Researcher: The target is a DUF1320 domain-containing protein from Flavobacteriaceae.

Target sequence: MAINFQFITKDDLETRVFEQFIDESEQEDIEATEAIEKQAIALVKSKLRKRFDVGIIFSDAPYEGRDLIIWAITGIVTYRLVRRNAARKVPSDFVKEYDEVKEWLNAVRDGKENPELPLPEEVEQKLVNWGNSTNQDLYNY

Starting nanobody sequence: EVQLVESGGGLVQAGGSLRLSCVASGITIGSHRMAWYRQPPGNERDWVATIFSDFTVYADSVKGRFTVSRDNAKNTLYLQMNSLEPEDTATYYCWDANNQIWGQGTLVTVSS

Predicted structure:
């Protein structure tokens, strides 16, 4: 039975982990593996939704920063797959990559990193036309 | 063998409607991330819409006019196209992101 990833591919995971190890984790619990990706997507959305159009980010639209999103999702997924195997200690490389992803996501949320990701339609409107408004509530998205 | 087969294309007047179908065989599309693309004559393939699980996203050029849905009992993805414009003329392709396969395409021609 094949893993039904919603966003990443098996090839995306193979850039981070030995293929045999991924196959072993997938075979043990397909539903848990699929849930791990779903949770990773939700976490990334939660960090990005204030600044970026998360609908477009997780679509098939072309945009420059897609590889950063794949990097973030695979970093979370590989760590959680490895950690889930109670018989194995998580190798430090996986922990380090996961920590780097979390730091990046927080930096993006906080405005300290400015990746080239799709902007919300409302931000585009602010850039074009609303320079003389006396009410600034719309500019805080 | 895994296949996606589009159908329902044809010639339609501007303002008209069509429904495209993408029937999957050799796989169950279930909750796969699926997309519609279109390739206007002489141009590159453009993204139209994505569906995964219960969530759908549309390109700005089709928002409000096109609707993606799926019928898991028939293993089929649909694209309902309303208020068609000549600029919608293209070959429409179905894409399964999980298996990274394309359908063969179905031609839609919108006349003015």
């Amino acid at each position: 039975m094949a893993i039904n990833f919603q966003f990443i591919t098996k090839d995306d995971l193979e850039t981070r982990v030995f293929e045999q190890f991924i196959d072993e984790s997938e075979q043990e619990d397909i539903e848990a593996t699929e849930a791990i990706e779903k949770q990773a997507i939700a976490l990334v959305k939660s960090k990005l939704r204030k600044r970026f159009d998360v609908g477009i980010i997780f679509s098939d639209a072309p945009y420059e920063g897609r590889d950063l999103i794949i990097w973030a999702i695979t970093g979370i997924v590989t760590y959680r797959l490895v950690r889930r195997n109670a018989a194995r200690k998580v190798p430090s490389d996986f922990v380090k990559e996961y920590d780097e992803v979390k730091e990046w996501l927080n930096a993006v949320r906080d405005g300290k990193e400015n990746p080239e990701l799709p902007l919300p339609e409302e931000v585009e409107q602010k850039l074009v036309n609303w320079g003389n408004s006396t009410n600034q509530d719309l500019y805080n998205y | 063998e895994v296949q996606l087969v589009e159908s329902g294309g044809g010639l339609v007047q501007a303002g008209g409607s069509l429904r495209l179908s993408c029937v999957a065989s050799g796989i169950t599309i279930g909750s796969h991330r699926m997309a519609w693309y279109r390739q206007p004559p002489g141009n590159e393939r453009d993204w139209v819409a994505t569906i995964f699980s219960d969530f759908t996203v549309y390109a700005d050029s089709v928002k409000g006019r096109f609707t993606v849905s799926r019928d898991n009992a028939k293993n089929t993805l649909y694209l309902q196209m309303n208020s068609l414009e000549p600029e919608d003329t293209a070959t429409y392709y179905c894409w399964d992101a999980n298996n990274q396969i394309w359908g063969q395409g179905t031609l839609v021609t919108v006349s003015s």

Modeller: All structures and binding outcomes here are computed, not measured.

Researcher: The first round edits binder Trp95 to His in CDR3, numbering sequentially along the chain. True or false: the variant is predicted to bind less tightly than the parent sequence, our best design so far.

Modeller: True, it is predicted to bind less tightly. His offers a smaller, more polar ring, but neither design has a reliable placement on the target, so contacts cannot explain the loss.

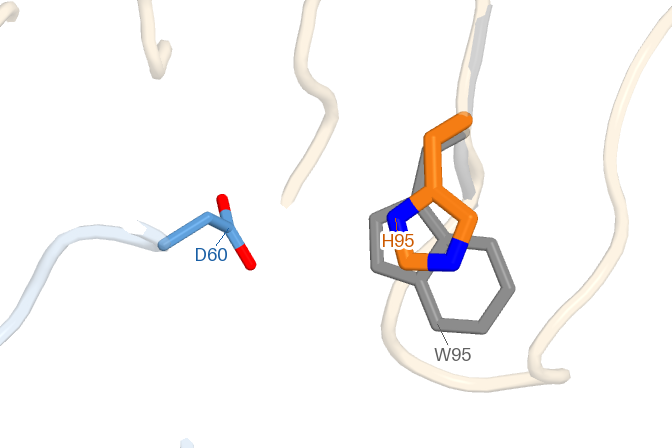
Binder Trp95 to His near target Asp60, with the old side chain gray, the new one orange and target residues blue. Dashes in these pictures mark polar contacts in a single prediction; only those that persist from model to model count as bonds in the text.

Researcher: Does binder Arg33 to Ser, in CDR1, favour predicted binding or disfavour it?

Modeller: It disfavours it in the predictions. A long, positive side chain becomes a short hydroxyl, with the binding geometry uncertain for both.

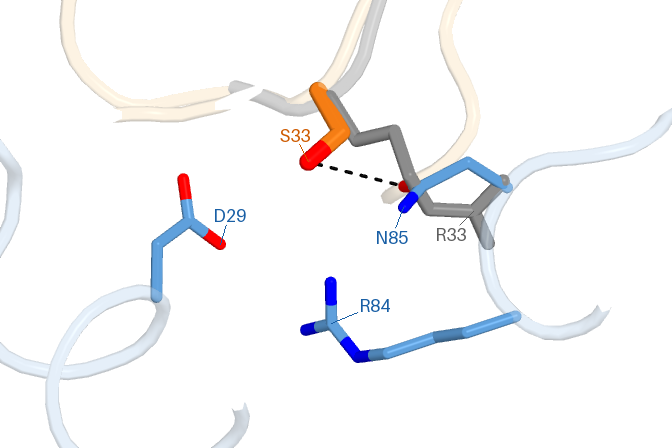
Binder Arg33 to Ser near target Asp29, Arg84 and Asn85, with the old binder overlaid on the new pose.

Researcher: Could Arg33 to Tyr give the binder a tighter modelled hold?

Modeller: No, a looser hold is predicted. Tyr keeps bulk but drops the charge, and the binder still finds no clear site.

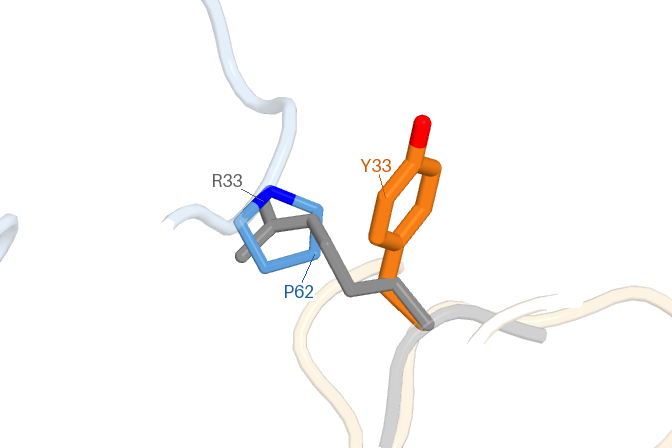
Binder Arg33 to Tyr near target Pro62, with the old binder overlaid on the new pose.

Researcher: Does Arg33 to Lys, with Ala97 to Asp in CDR3, give this binder better predicted affinity than the parent sequence?

Modeller: No, poorer predicted affinity. Lys preserves a positive charge and Asp adds a negative one. The placement stays uncertain, and neither edit can be blamed alone.

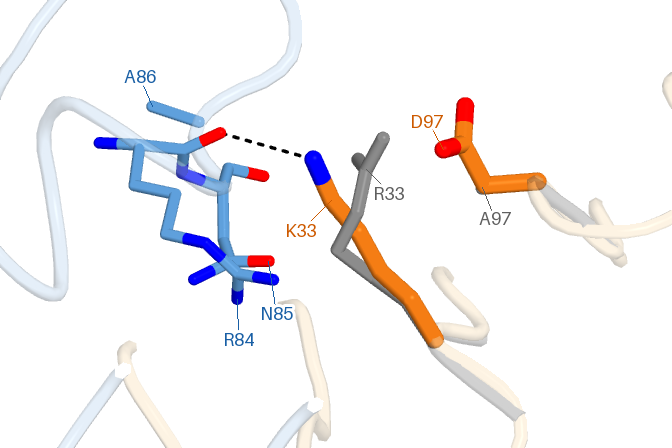
Binder Arg33 to Lys and Ala97 to Asp near target Arg84, Asn85 and Ala86, with the old binder overlaid on the new pose.

Researcher: Do binder His32 to Asn and Arg33 to Val, both in CDR1, strengthen computed binding?

Modeller: No, computed binding gets weaker. The loop loses a ring and a positive charge together, with no trustworthy contacts to tell their effects apart.

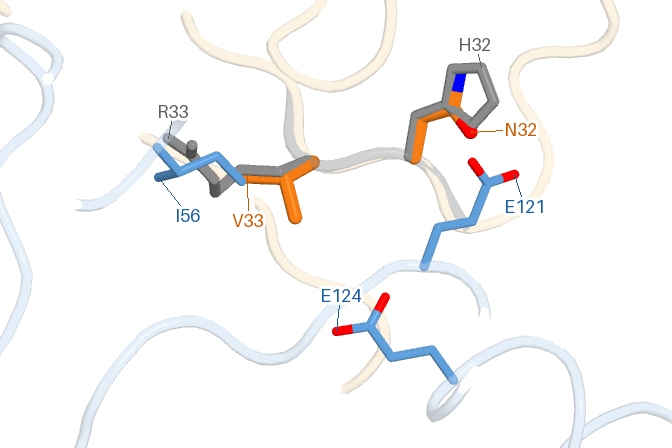
Binder His32 to Asn and Arg33 to Val near target Ile56, Glu121 and Glu124, with the old binder overlaid on the new pose.

Researcher: True or false: binder Arg33 to Gln would outperform the parent sequence in predicted binding.

Modeller: False, it is expected to underperform. Gln can donate hydrogen bonds but is shorter and neutral. Again, no dependable structure shows why that matters.

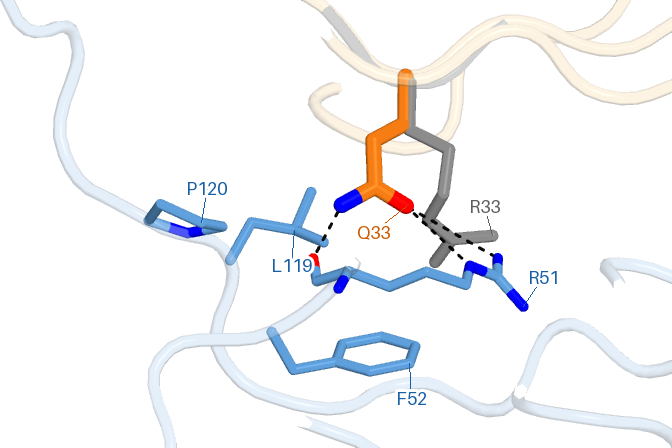
Binder Arg33 to Gln near target Arg51, Phe52, Leu119 and Pro120, with the old binder overlaid on the new pose.

Researcher: This round edits binder Thr50 to Tyr in CDR2. True or false: it is predicted to bind less tightly than the parent sequence.

Modeller: True, modelled binding is less tight. The large ring leaves the placement unresolved, and the starting design remains the parent sequence.

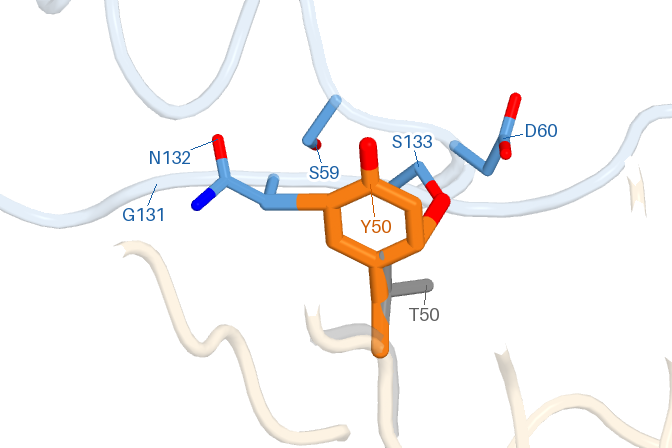
Binder Thr50 to Tyr near target Ser59, Asp60 and Asn132, with the old binder overlaid on the new pose.

Researcher: Does binder Thr50 to Asn favour predicted binding or disfavour it?

Modeller: It favours predicted binding, and the edit is carried forward. The binder now has a credible placement, with Asn50 resting against target Ser59 and Asp60 and hydrogen bonding to both the backbone and side chain of Asp60. An amide reaches farther than the hydroxyl of Thr and can both donate and accept hydrogen bonds, which probably suits this polar patch.

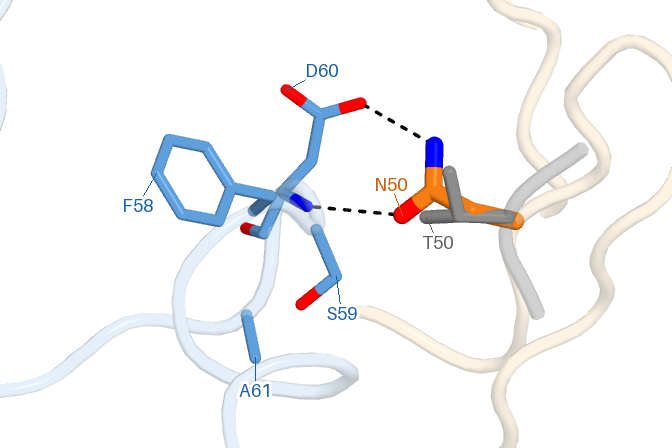
Binder Thr50 to Asn near target Phe58, Ser59, Asp60 and Ala61.

Researcher: Could His32 to Asn, this time alone, give the binder a tighter modelled hold?

Modeller: Yes, a far tighter hold is predicted, and it joins the parent sequence. His32 lies against target Asn4 and hydrogen bonds to it, whereas Asn32 only grazes it.

The gain may come from neighbours settling differently. Binder Arg33 trades a hydrogen bond to the backbone of target Gln6 for bonds to the backbones of Phe5 and Ile8. Binder Asn98 switches its bond from the target's Phe5 backbone to Asn4, and binder Asn50 loses contact with target Ser59. The earlier loss involving this edit came without Arg33 or Asn50, so context seems to matter.

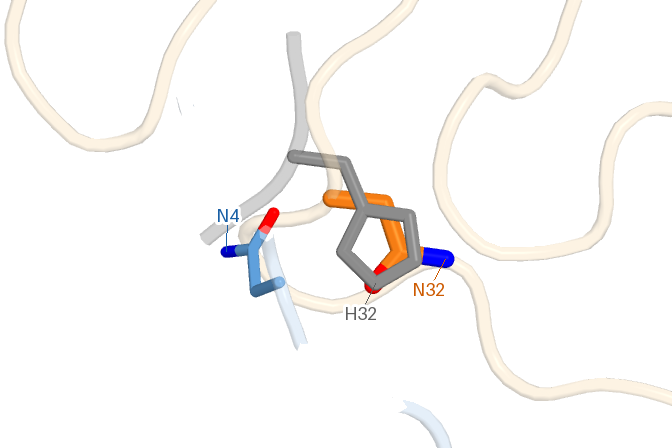
Binder His32 to Asn beside target Asn4.

Researcher: Does Asn50 to Tyr give this binder better predicted affinity than the parent sequence?

Modeller: No, far poorer predicted affinity. The amide that bonds to target Asp60 is gone, and the placement becomes uncertain. Tyr has now lost to both Thr and Asn here, suggesting its ring is too bulky.

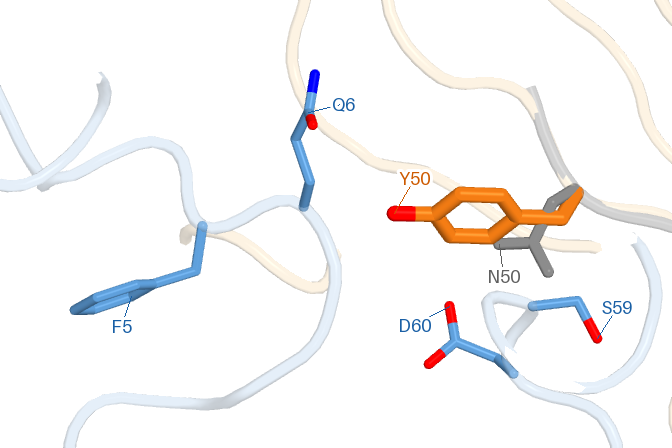
Binder Asn50 to Tyr, overlaid on the earlier pose, near target Phe5, Gln6, Ser59 and Asp60.

Researcher: Does binder Tyr58 to Arg, in CDR2, strengthen computed binding?

Modeller: No, computed binding gets much weaker, and the binder loses its defined position. Tyr58 only brushes target Ile56, so its contacts do not explain a loss this large.

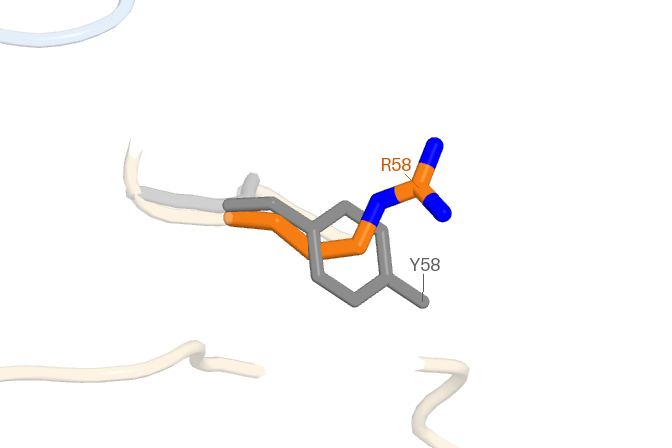
Binder Tyr58 to Arg, overlaid on the earlier pose, with no target residue close enough to draw.

Researcher: True or false: binder Arg33 to Asp would outperform the parent sequence in predicted binding.

Modeller: False, it is expected to underperform badly, with no reliable placement. Arg33 hydrogen bonds to the target backbone at Phe5, Phe7 and Ile8, lies along Gln6 and Phe7, and forms a salt bridge with target Asp60, despite the like charge of target Arg66 nearby. Asp is probably too short, lacks the hydrogen bond donors, and may repel target Asp60.

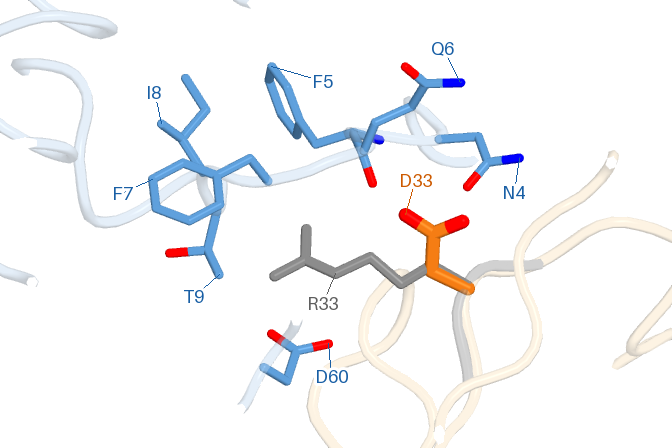
Binder Arg33 to Asp, overlaid on the earlier pose, near target Asn4 through Thr9 and Asp60.

Researcher: This round pairs binder Ser31 to Asp with Asn32 to Tyr in CDR1. True or false: the variant is predicted to bind less tightly than the parent sequence.

Modeller: False, it is predicted to bind more tightly, and both edits are kept. Position 31 retains its backbone hydrogen bond to target Asn4, while Tyr32 presses against that residue, which Asn32 hardly reaches. Binder Asn98 regains its bond to the backbone of target Phe5, although the binder's own Asp60 approaches the like charge of target Glu124. Fuller packing may help, but neither edit can take the credit alone.

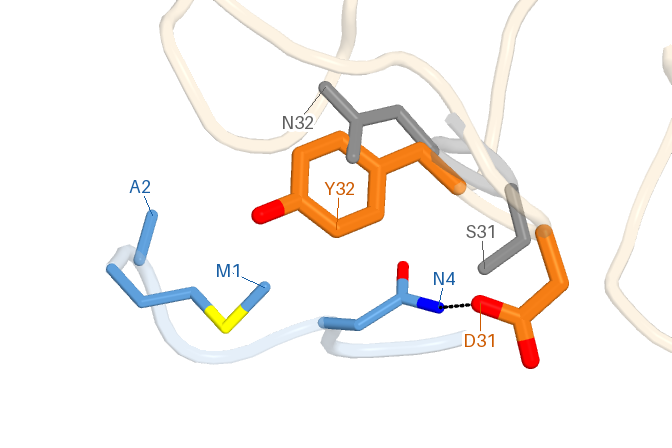
Binder Ser31 to Asp and Asn32 to Tyr near target Met1, Ala2 and Asn4.

Researcher: Does binder Asn98 to Tyr, in CDR3, favour predicted binding or disfavour it?

Modeller: It strongly disfavours predicted binding. Asn98 nestles against target Asn4 and hydrogen bonds to it and to the Phe5 backbone. With Tyr, no convincing arrangement remains, perhaps because the ring cannot fit where the compact amide does.

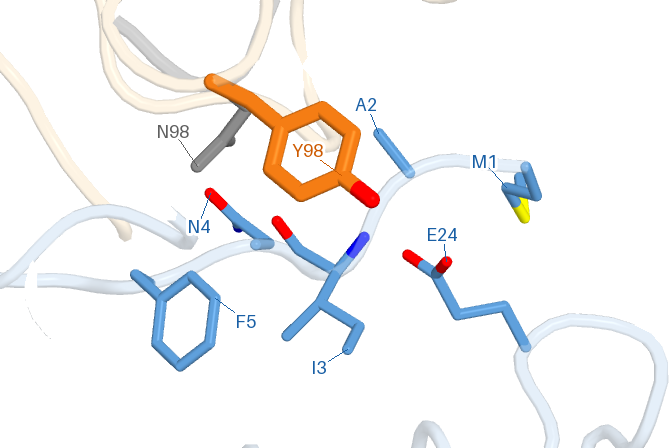
Binder Asn98 to Tyr, overlaid on the earlier pose, near target Met1 through Phe5 and Glu24.

Researcher: Could binder Arg33 to Tyr give a tighter modelled hold in the current parent sequence?

Modeller: No, a far looser hold is predicted, and the placement is no longer dependable. Arg33 has the contacts already described, plus a bond from its own backbone to target Asn4. Tyr cannot form the salt bridge with target Asp60, and its hydroxyl is unlikely to replace the bonding of the guanidinium group.

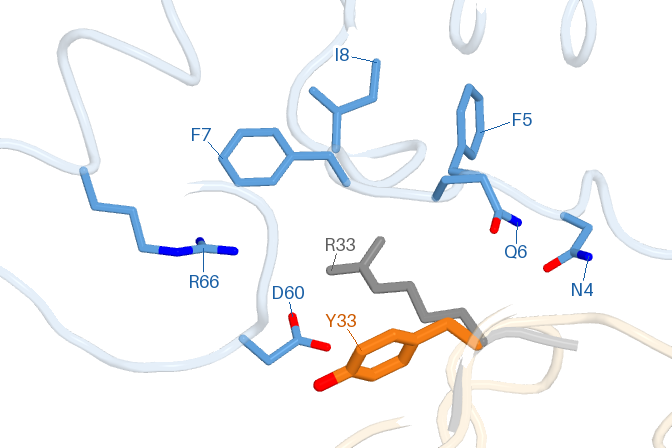
Binder Arg33 to Tyr, overlaid on the earlier pose, near target Asn4 through Ile8, Asp60 and Arg66.

Researcher: Does Phe52 to Gly, in CDR2, give this binder better predicted affinity than the parent sequence?

Modeller: Yes, better predicted affinity, and the edit is kept. Phe52 sits against target Gln6, which Gly scarcely contacts. However, binder Phe55 now meets Gln6, binder Ser53 gains a hydrogen bond to target Lys38, and binder Asp60 is no longer close to target Glu124. Removing the ring may give the loop room or flexibility to settle better.

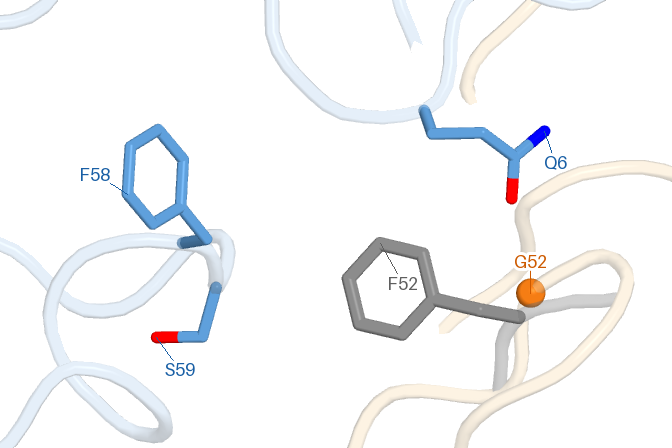
Binder Phe52 to Gly near target Gln6, Phe58 and Ser59.

Researcher: Which design is best overall?

Modeller: The binder carrying Ser31 to Asp, His32 to Tyr by way of Asn, Thr50 to Asn and Phe52 to Gly. Its predicted binding is far better than the starting design's, and its interface is modelled with confidence.

Final sequence: EVQLVESGGGLVQAGGSLRLSCVASGITIGDYRMAWYRQPPGNERDWVANIGSDFTVYADSVKGRFTVSRDNAKNTLYLQMNSLEPEDTATYYCWDANNQIWGQGTLVTVSS

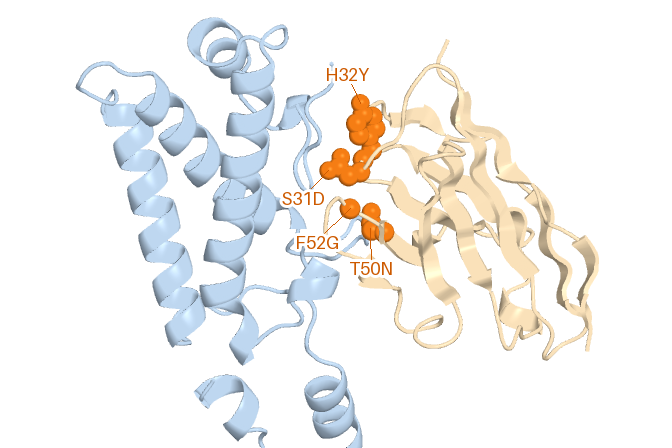
The whole final complex, with the target pale blue, the binder pale orange and side chains that differ from the start as orange spheres.

Researcher: What does this target want from a binder?

Modeller: The predictions favour hydrogen bonding to the target's Asn4 through Ile8 stretch and to its Asp60. Binder Arg33 links the two regions, and every replacement tried fares worse. Compact amides suit binder position 50, against target Asp60, and position 98, against target Asn4. Binder Asp31 and Tyr32, favoured as a pair, also engage Asn4.

Around this polar centre, the binder's framework Trp47 covers target Ile56 and Ser59 through Ala61. Binder Val57 meets target Gly55, Ile56 and Ser59, and binder Trp95 rests on target Asp60. Gly is preferred to Phe at binder position 52, with neighbouring Ser53 and Phe55 engaging target Gln6.

The predictions argue against replacing binder Arg33, putting Tyr at 50 or 98, or putting Arg at 58. His at 95 is also disfavoured, though it is tried only in the starting design.